Fitting a minibinder to PhnH

A binder for this site on PhnH has to cover greasy side chains while accommodating the charged ones beside them. Leucines and a phenylalanine share a helix with two arginines, and aspartates lie close by, so shutting water out of one patch risks stranding a charge in the next.

The target is the PhnH subunit of alpha-D-ribose 1-methylphosphonate 5-triphosphate synthase from Betaproteobacteria: MNANMLSTLGAGFTHAALGSQAVFRSALRALAHPGQVVELSHDAQVPSHGHGASAALLLALLDPDCRLWLSPSLAGSDAAAWLRFHTGCVLVDEPAQAQFAWIGEGDACPPLGAFAQGSDAYPDQSATCVIDVMDVSAPAEGSTPRWTLRGPGIKDRNAIAVEGLAPAFSTQWSANHALFPRGVDVFLAAPQRIVGLPRTTRIEQEA

The starting design is a minibinder of 74 residues: MKKKYKVYLDKEKNILILERENGKKARIYLNPKPGKFTLFSEFDPSEDEIDEIEFFIFNPYLLEYEDLIVEVEV

Computed backbone of the complex, before any changes:
Amino acid sequence: MNANMLSTLGAGFTHAALGSQAVFRSALRALAHPGQVVELSHDAQVPSHGHGASAALLLALLDPDCRLWLSPSLAGSDAAAWLRFHTGCVLVDEPAQAQFAWIGEGDACPPLGAFAQGSDAYPDQSATCVIDVMDVSAPAEGSTPRWTLRGPGIKDRNAIAVEGLAPAFSTQWSANHALFPRGVDVFLAAPQRIVGLPRTTRIEQEA
Amino acid sequence: MKKKYKVYLDKEKNILILERENGKKARIYLNPKPGKFTLFSEFDPSEDEIDEIEFFIFNPYLLEYEDLIVEVEV
């Protein structure tokens, strides 16, 4: 990283430990209550490319031992340098090598099966994927797209509307869910909010 | 309503476990570092239970020698 790149990178959290812990708490809540929309508040000066919520999330979760895969638009952007500088993470070229992935809005997402799946004994060795979408929200009556979520962390059912996600995602998610205890966990990120989809969550169309 | 739970660590597999009185468990599989985790829960954790899970993820040394009994609102 050269001196000009360093002088143009935004800062991380104002208070590194407190900022990281606050964002970690949001990530834990998102995975513990799948489909609950979590507003992600932070003070990091995030990159110009990628969703700010995603950048803040990864700033909190990555460290020097983590392998990160970035989709093409992010790999060629200030997001790559920003995350390497603040977290010390290692960028990898292949989805299967990654512990974390960040897929930019509009980029093709690799099939979920292309990422590390973990094992029966070590399900935590799977990838955690952050996927930027146009929006995630509680659905308005008659809105599309709409998902009904069921599974651990959901009392009865939860519903979300997701915009900007490829149509094939729900089919791939069904396959991912069926791999339990293996499979990936996913965060869907709008610019300032996230939803967690742990591999235990079932997605179905509202009846 | 107040409920009690036990918090303990499966040190061999590095799993933080929150167990309710009815025997249902939330298992948090920890990478050696707190940022990479996987959560498998047999119940819908309350906000207080989520706060306690987060607390023990960052303070695992408090579980080094014994399980803890915690009382929370649920």

All structures and outcomes here are computed, and none has been checked by experiment. Every mutation is in the binder, and each mutant is made from the best design so far and compared with it.

1. What happens when Ile50 to Ala is combined with Glu54 to Lys? In the binder's helix, Ile50 rests against target Leu28, Arg29, Ala32 and His33, while Glu54 touches target Phe24, hydrogen-bonds to Gln21 and forms a salt bridge with Arg25. The mutant ranks far worse and has no reliable predicted placement. Alanine may leave a cavity and lysine may repel the arginine, but their effects cannot be separated.

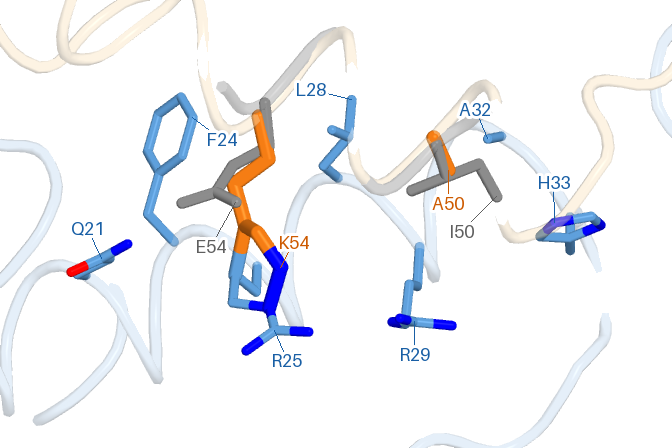
Ile50 to Ala and Glu54 to Lys near target Arg25 and Leu28, with old side chains gray, new ones orange and target residues blue. These views use one predicted model apiece and draw its polar contacts as dashes; only those that persist from model to model count as bonds in the text.

2. How does Ile50 to Tyr fare against that same stretch of target, from Leu28 to His33? It ranks worse, and the prediction leaves the binder's position uncertain. A rigid ring with a polar tip is probably an awkward fit for the space that isoleucine fills.

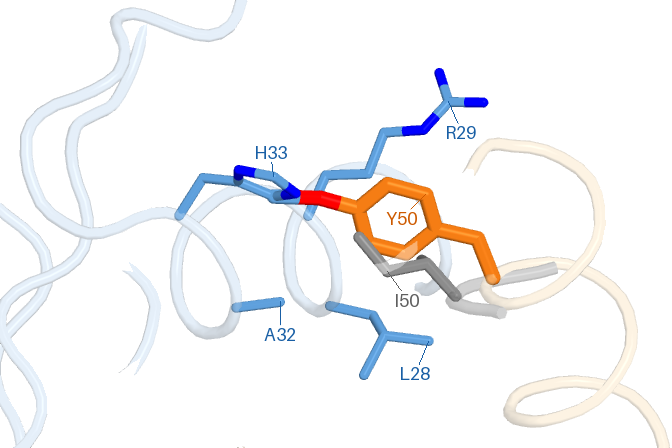
Ile50 to Tyr beside target Leu28, Arg29, Ala32 and His33.

3. What does Pro45 to Tyr do in the loop before the helix, where the proline's backbone hydrogen-bonds to target His33? The ranking hardly moves, so the starting design stays. Tyrosine leans on target Ala32 instead, while hydrogen bonds disappear between binder Lys36 and the backbone of target Asp124, and between binder Asp44 and target His33. The gain and losses may roughly cancel.

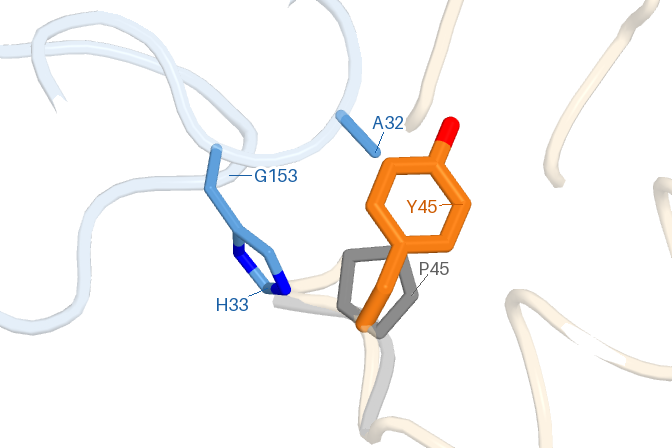
Pro45 to Tyr with target Ala32, His33 and Gly153.

4. What about Asp44 to Ile, replacing a loop residue that hydrogen-bonds to target His33 and touches Gly153? This mutant ranks better and becomes the best design so far. Isoleucine gives up the hydrogen bond but lies along target Gly153, Ile154 and Lys155, and binder Pro45 now meets target Ala32. A nonpolar side chain likely covers this target loop without the cost of stripping water from a charge.

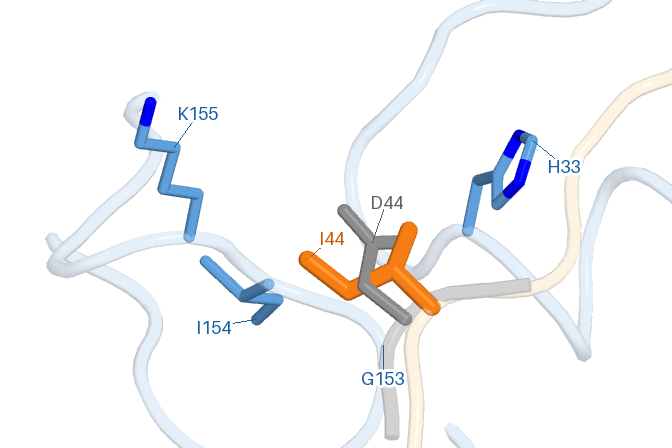
Asp44 to Ile with target His33, Gly153, Ile154 and Lys155.

5. How does the helix respond to Glu47 to Asp together with Ile53 to Ser? Glu47 forms a salt bridge with target Arg29, and Ile53 sits against target Leu28. The pair ranks far worse, with no trustworthy arrangement of the complex. The shorter acid may struggle to reach the arginine, and serine offers a leucine little nonpolar surface. Either or both could be responsible.

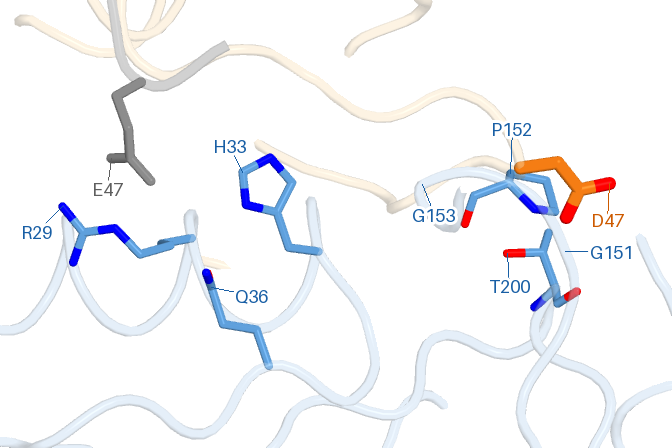
Glu47 to Asp, overlaid on the earlier design's pose, near target Arg29, His33 and Gln36.

6. What if the only mutation is Glu47 to Thr, again at the partner of target Arg29? The result ranks worse. Threonine makes no lasting contact with the target, and as it is both short and uncharged, the missing salt bridge is the likely cause.

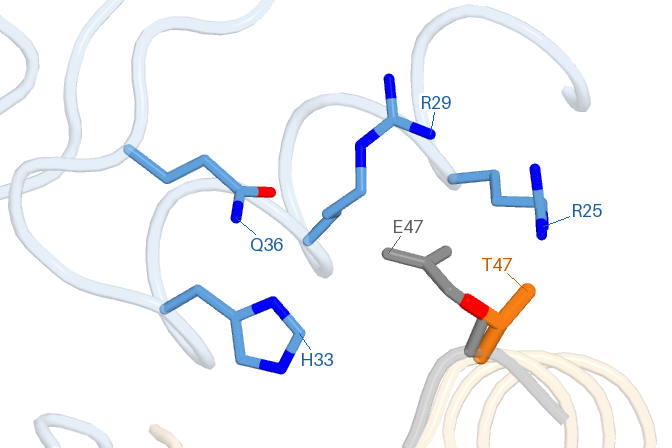
Glu47 to Thr with target Arg25, Arg29, His33 and Gln36.

7. What comes of Glu47 to Trp plus Glu54 to Ile, which swap the acids facing target Arg29 and Arg25 for hydrophobic side chains? Together they rank far worse. Tryptophan lies against target Arg29, His33 and Gln36, and isoleucine against Arg25 and Leu28. Binder Asp51 also picks up a salt bridge to target Arg29, and binder Phe58 touches target Gln21. The new contacts apparently fail to replace what the glutamates supply, though neither mutation can be blamed alone.

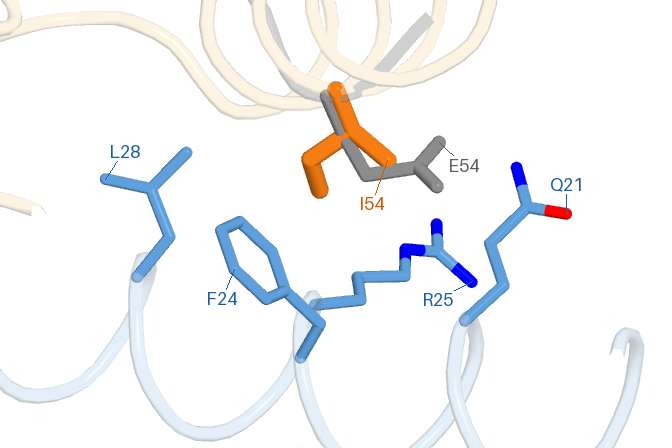
Glu54 to Ile with target Gln21, Phe24, Arg25 and Leu28.

8. What difference does a hydroxyl make in Phe40 to Tyr? The original ring projects from the binder's fourth strand among target Pro123, Phe180, Arg199 and Thr200. With tyrosine, the design ranks far worse. The ring keeps target Phe180 and Thr200 and hydrogen-bonds to the backbone of Pro181, but loses Pro123 and Arg199. Binder Thr38 trades its packing against target Asp124 for a hydrogen bond to Asp185. Satisfying the hydroxyl may pull the strand out of a better fit.

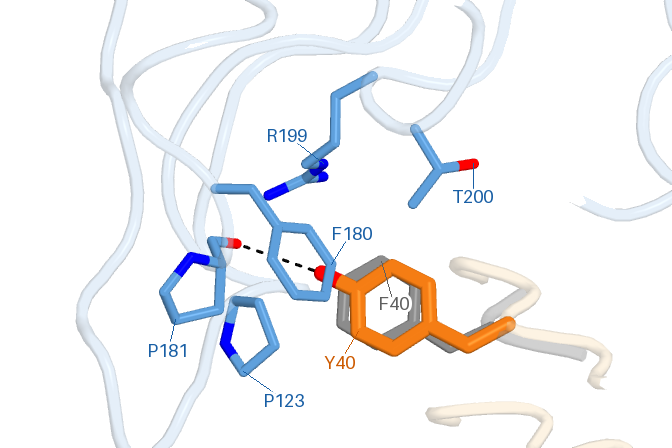
Phe40 to Tyr among target Pro123, Phe180, Pro181, Arg199 and Thr200.

9. How does Leu39 to Trp play out on the same strand, where leucine touches target Ala32? It ranks worse. Tryptophan reaches target Leu28 as well as Ala32, but binder Ile53 loses its own contact with that leucine. Hydrogen bonds also vanish from binder Lys36 to the backbone of target Asp124, and from binder Thr38 to target Arg199. The large ring seems to crowd its neighbors out of place.

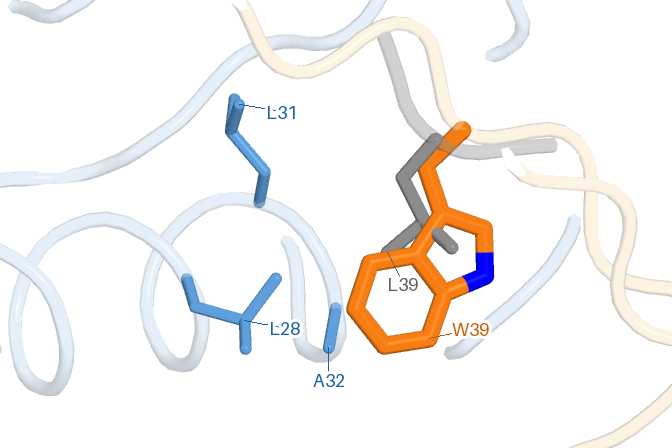
Leu39 to Trp with target Leu28, Leu31 and Ala32.

10. What follows from Tyr29 to Met on the third strand, where the ring lies against target Pro123 and Asp124? This one ranks far worse, and no dependable pose emerges. Methionine is hydrophobic, but its flexible chain may be a poor substitute for a flat aromatic face next to proline.

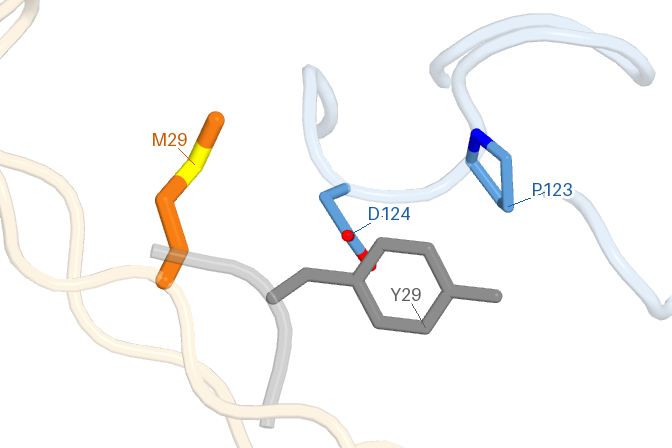
Tyr29 to Met beside target Pro123 and Asp124.

11. And Leu39 to Pro, back at the strand position touching target Ala32? The mutant ranks far worse and cannot be placed on the target with confidence. Proline restricts the backbone and lacks the amide hydrogen used in strand pairing, so it plausibly distorts the segment carrying binder Thr38 and Phe40.

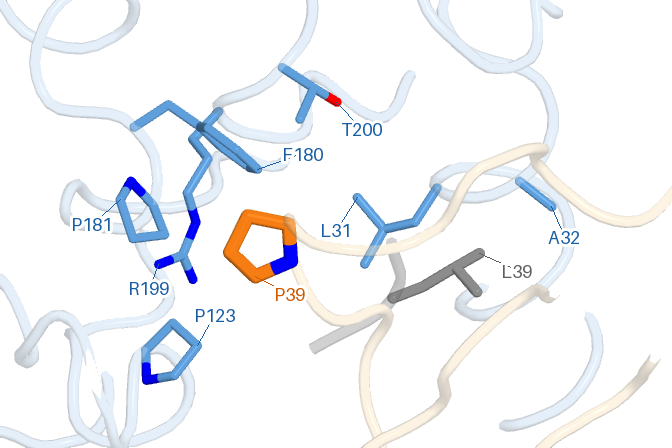
Leu39 to Pro, overlaid on the earlier design's pose, near target Leu31, Ala32, Phe180 and Arg199.

12. What is the effect of Tyr29 to Asp, which puts an acid where the ring meets target Pro123 and Asp124? It too ranks far worse, leaving the geometry of the complex in doubt. Besides removing the ring, the mutation may set two negative charges against each other.

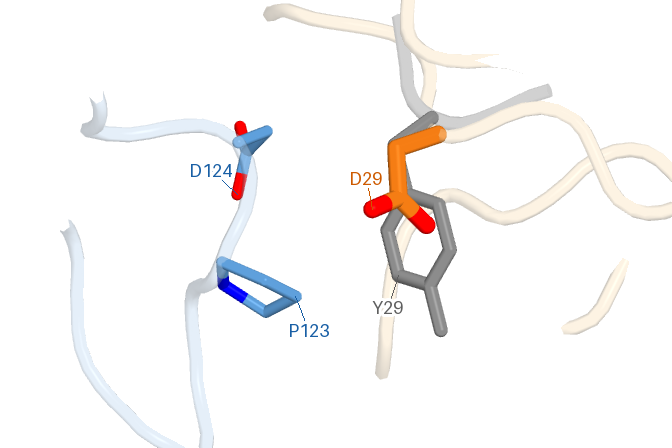
Tyr29 to Asp beside target Pro123 and Asp124.

13. Where does Tyr29 to Thr land, with a neutral, strand-friendly residue facing target Pro123 and Asp124? Again the design ranks far worse, without a reliable pose. Hydrophobic, acidic and small polar replacements all fare badly, which suggests that the common problem is losing tyrosine's broad ring.

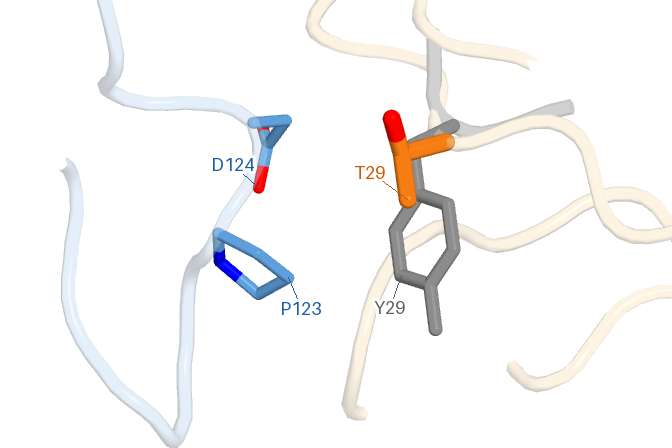
Tyr29 to Thr beside target Pro123 and Asp124.

14. What happens with Lys33 to Ser, at a loop residue that currently forms a salt bridge with target Asp65? The mutant ranks far better and is carried forward. Serine hydrogen-bonds to target Asp63, binder Lys36 gains contact with target Gln99, and binder Thr38 settles against target Pro123 and hydrogen-bonds to its backbone. A short polar side chain may let the whole loop sit closer, outweighing the lost charge pair.

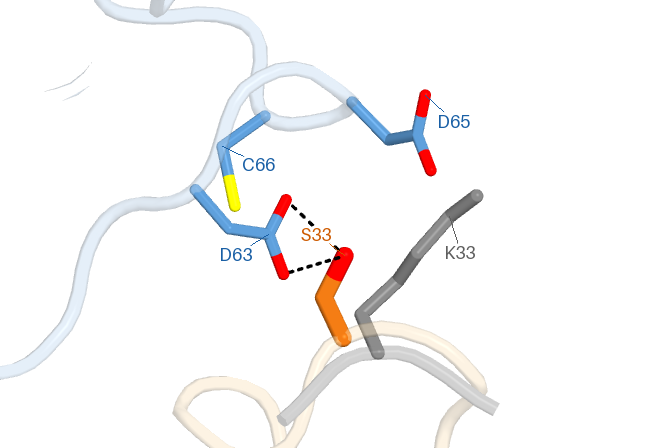
Lys33 to Ser with target Asp63, Asp65 and Cys66.

15. Does Glu54 to Gln matter, removing the charge from a helix residue that now rests against target Phe24 and Arg25? The two versions rank about the same, and glutamate stays. Glutamine keeps those contacts and adds a hydrogen bond to the backbone of target Gln21. In this design, a polar side chain of similar length appears to be enough.

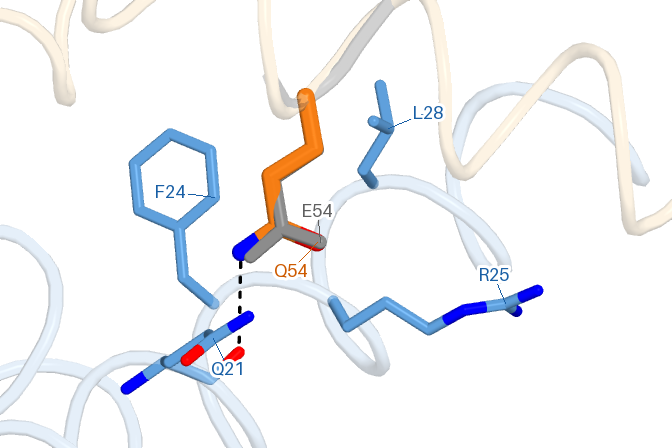
Glu54 to Gln with target Gln21, Phe24, Arg25 and Leu28.

16. How do Ile50 to Leu and Glu52 to Ile fare together in the helix? Ile50 touches target Leu28, Arg29 and Ala32, whereas Glu52 has no consistent partner on the target. The pair ranks better, and both mutations are kept. Leucine holds the same contacts and adds target Arg25, Ile52 stays uninvolved, and binder Thr38 loses its hydrogen bond to the backbone of target Pro123. Leucine's different branching may suit the target helix, but an indirect contribution from position 52 cannot be excluded.

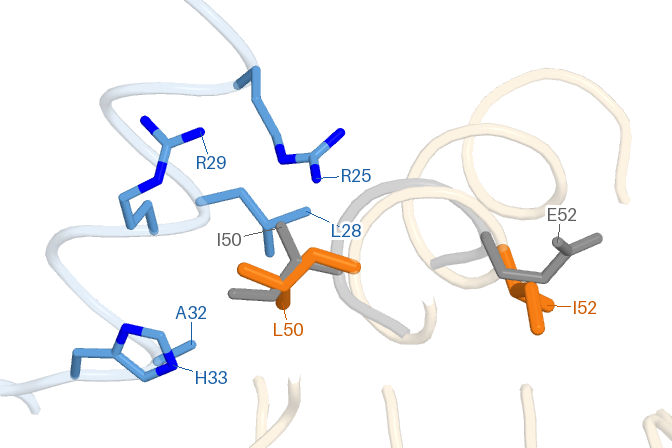
Ile50 to Leu and Glu52 to Ile, with target Arg25, Leu28, Arg29 and Ala32.

17. What do Ser41 to Ala and Phe58 to Val change? Ser41, on the fourth strand, only grazes target Pro152, while Phe58 in the helix meets target Phe24. The ranking is essentially unchanged, and neither mutation is kept. Alanine still just brushes the proline, and valine has no persistent target contact, suggesting that both positions are peripheral.

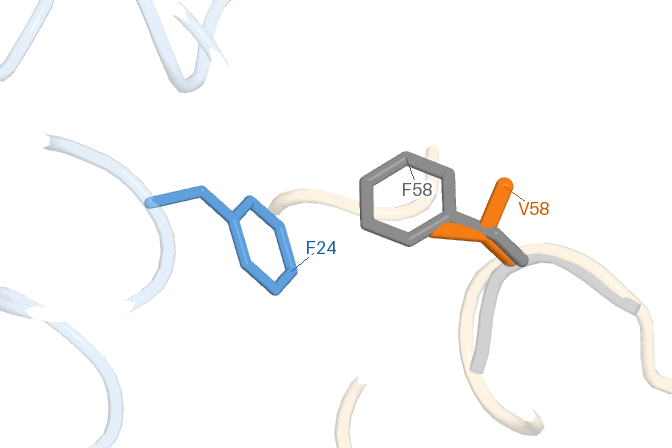
Phe58 to Val beside target Phe24.

The best design overall combines Lys33 to Ser, Asp44 to Ile, Ile50 to Leu and Glu52 to Ile. It ranks far better than the start, and its interface is predicted with confidence.

Its sequence is: MKKKYKVYLDKEKNILILERENGKKARIYLNPSPGKFTLFSEFIPSEDELDIIEFFIFNPYLLEYEDLIVEVEV

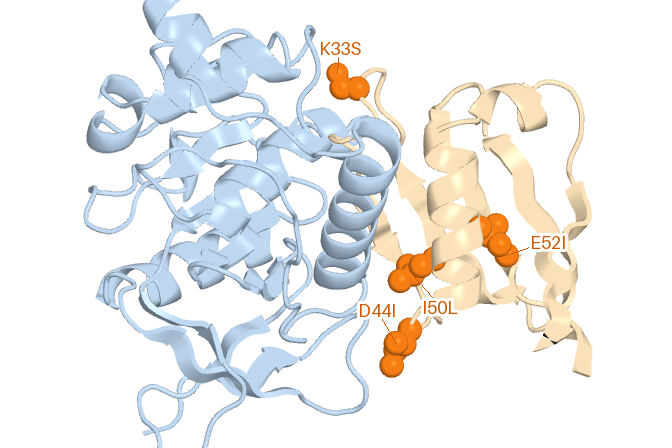
The whole final complex, with the target pale blue, the binder pale orange and side chains that differ from the start as orange spheres.

The predictions favor a binder that holds on to its aromatic anchors: Tyr29 against target Pro123 and Asp124, and Phe40 among target Pro123, Phe180, Arg199 and Thr200. Medium-sized hydrophobic residues supply further packing, with binder Leu39, Leu50 and Ile53 along the target helix around Leu28 and Ala32, and binder Ile44 on the target loop from Gly153 to Lys155. Binder Phe37 and Ile57 cover target Phe24, although no mutant tests them.

For polar contacts, the predictions favor a long acid at binder position 47, which in the final design pairs with target Arg25 and Arg29, and a small hydrogen-bonding residue at position 33 near target Asp63. Binder position 54 accepts glutamate or glutamine. The changes to avoid in the binder are removing the ring at 29, adding a hydroxyl at 40, giving up the glutamate at 47, placing proline at 39 and putting bulky aromatics at 39 or 50.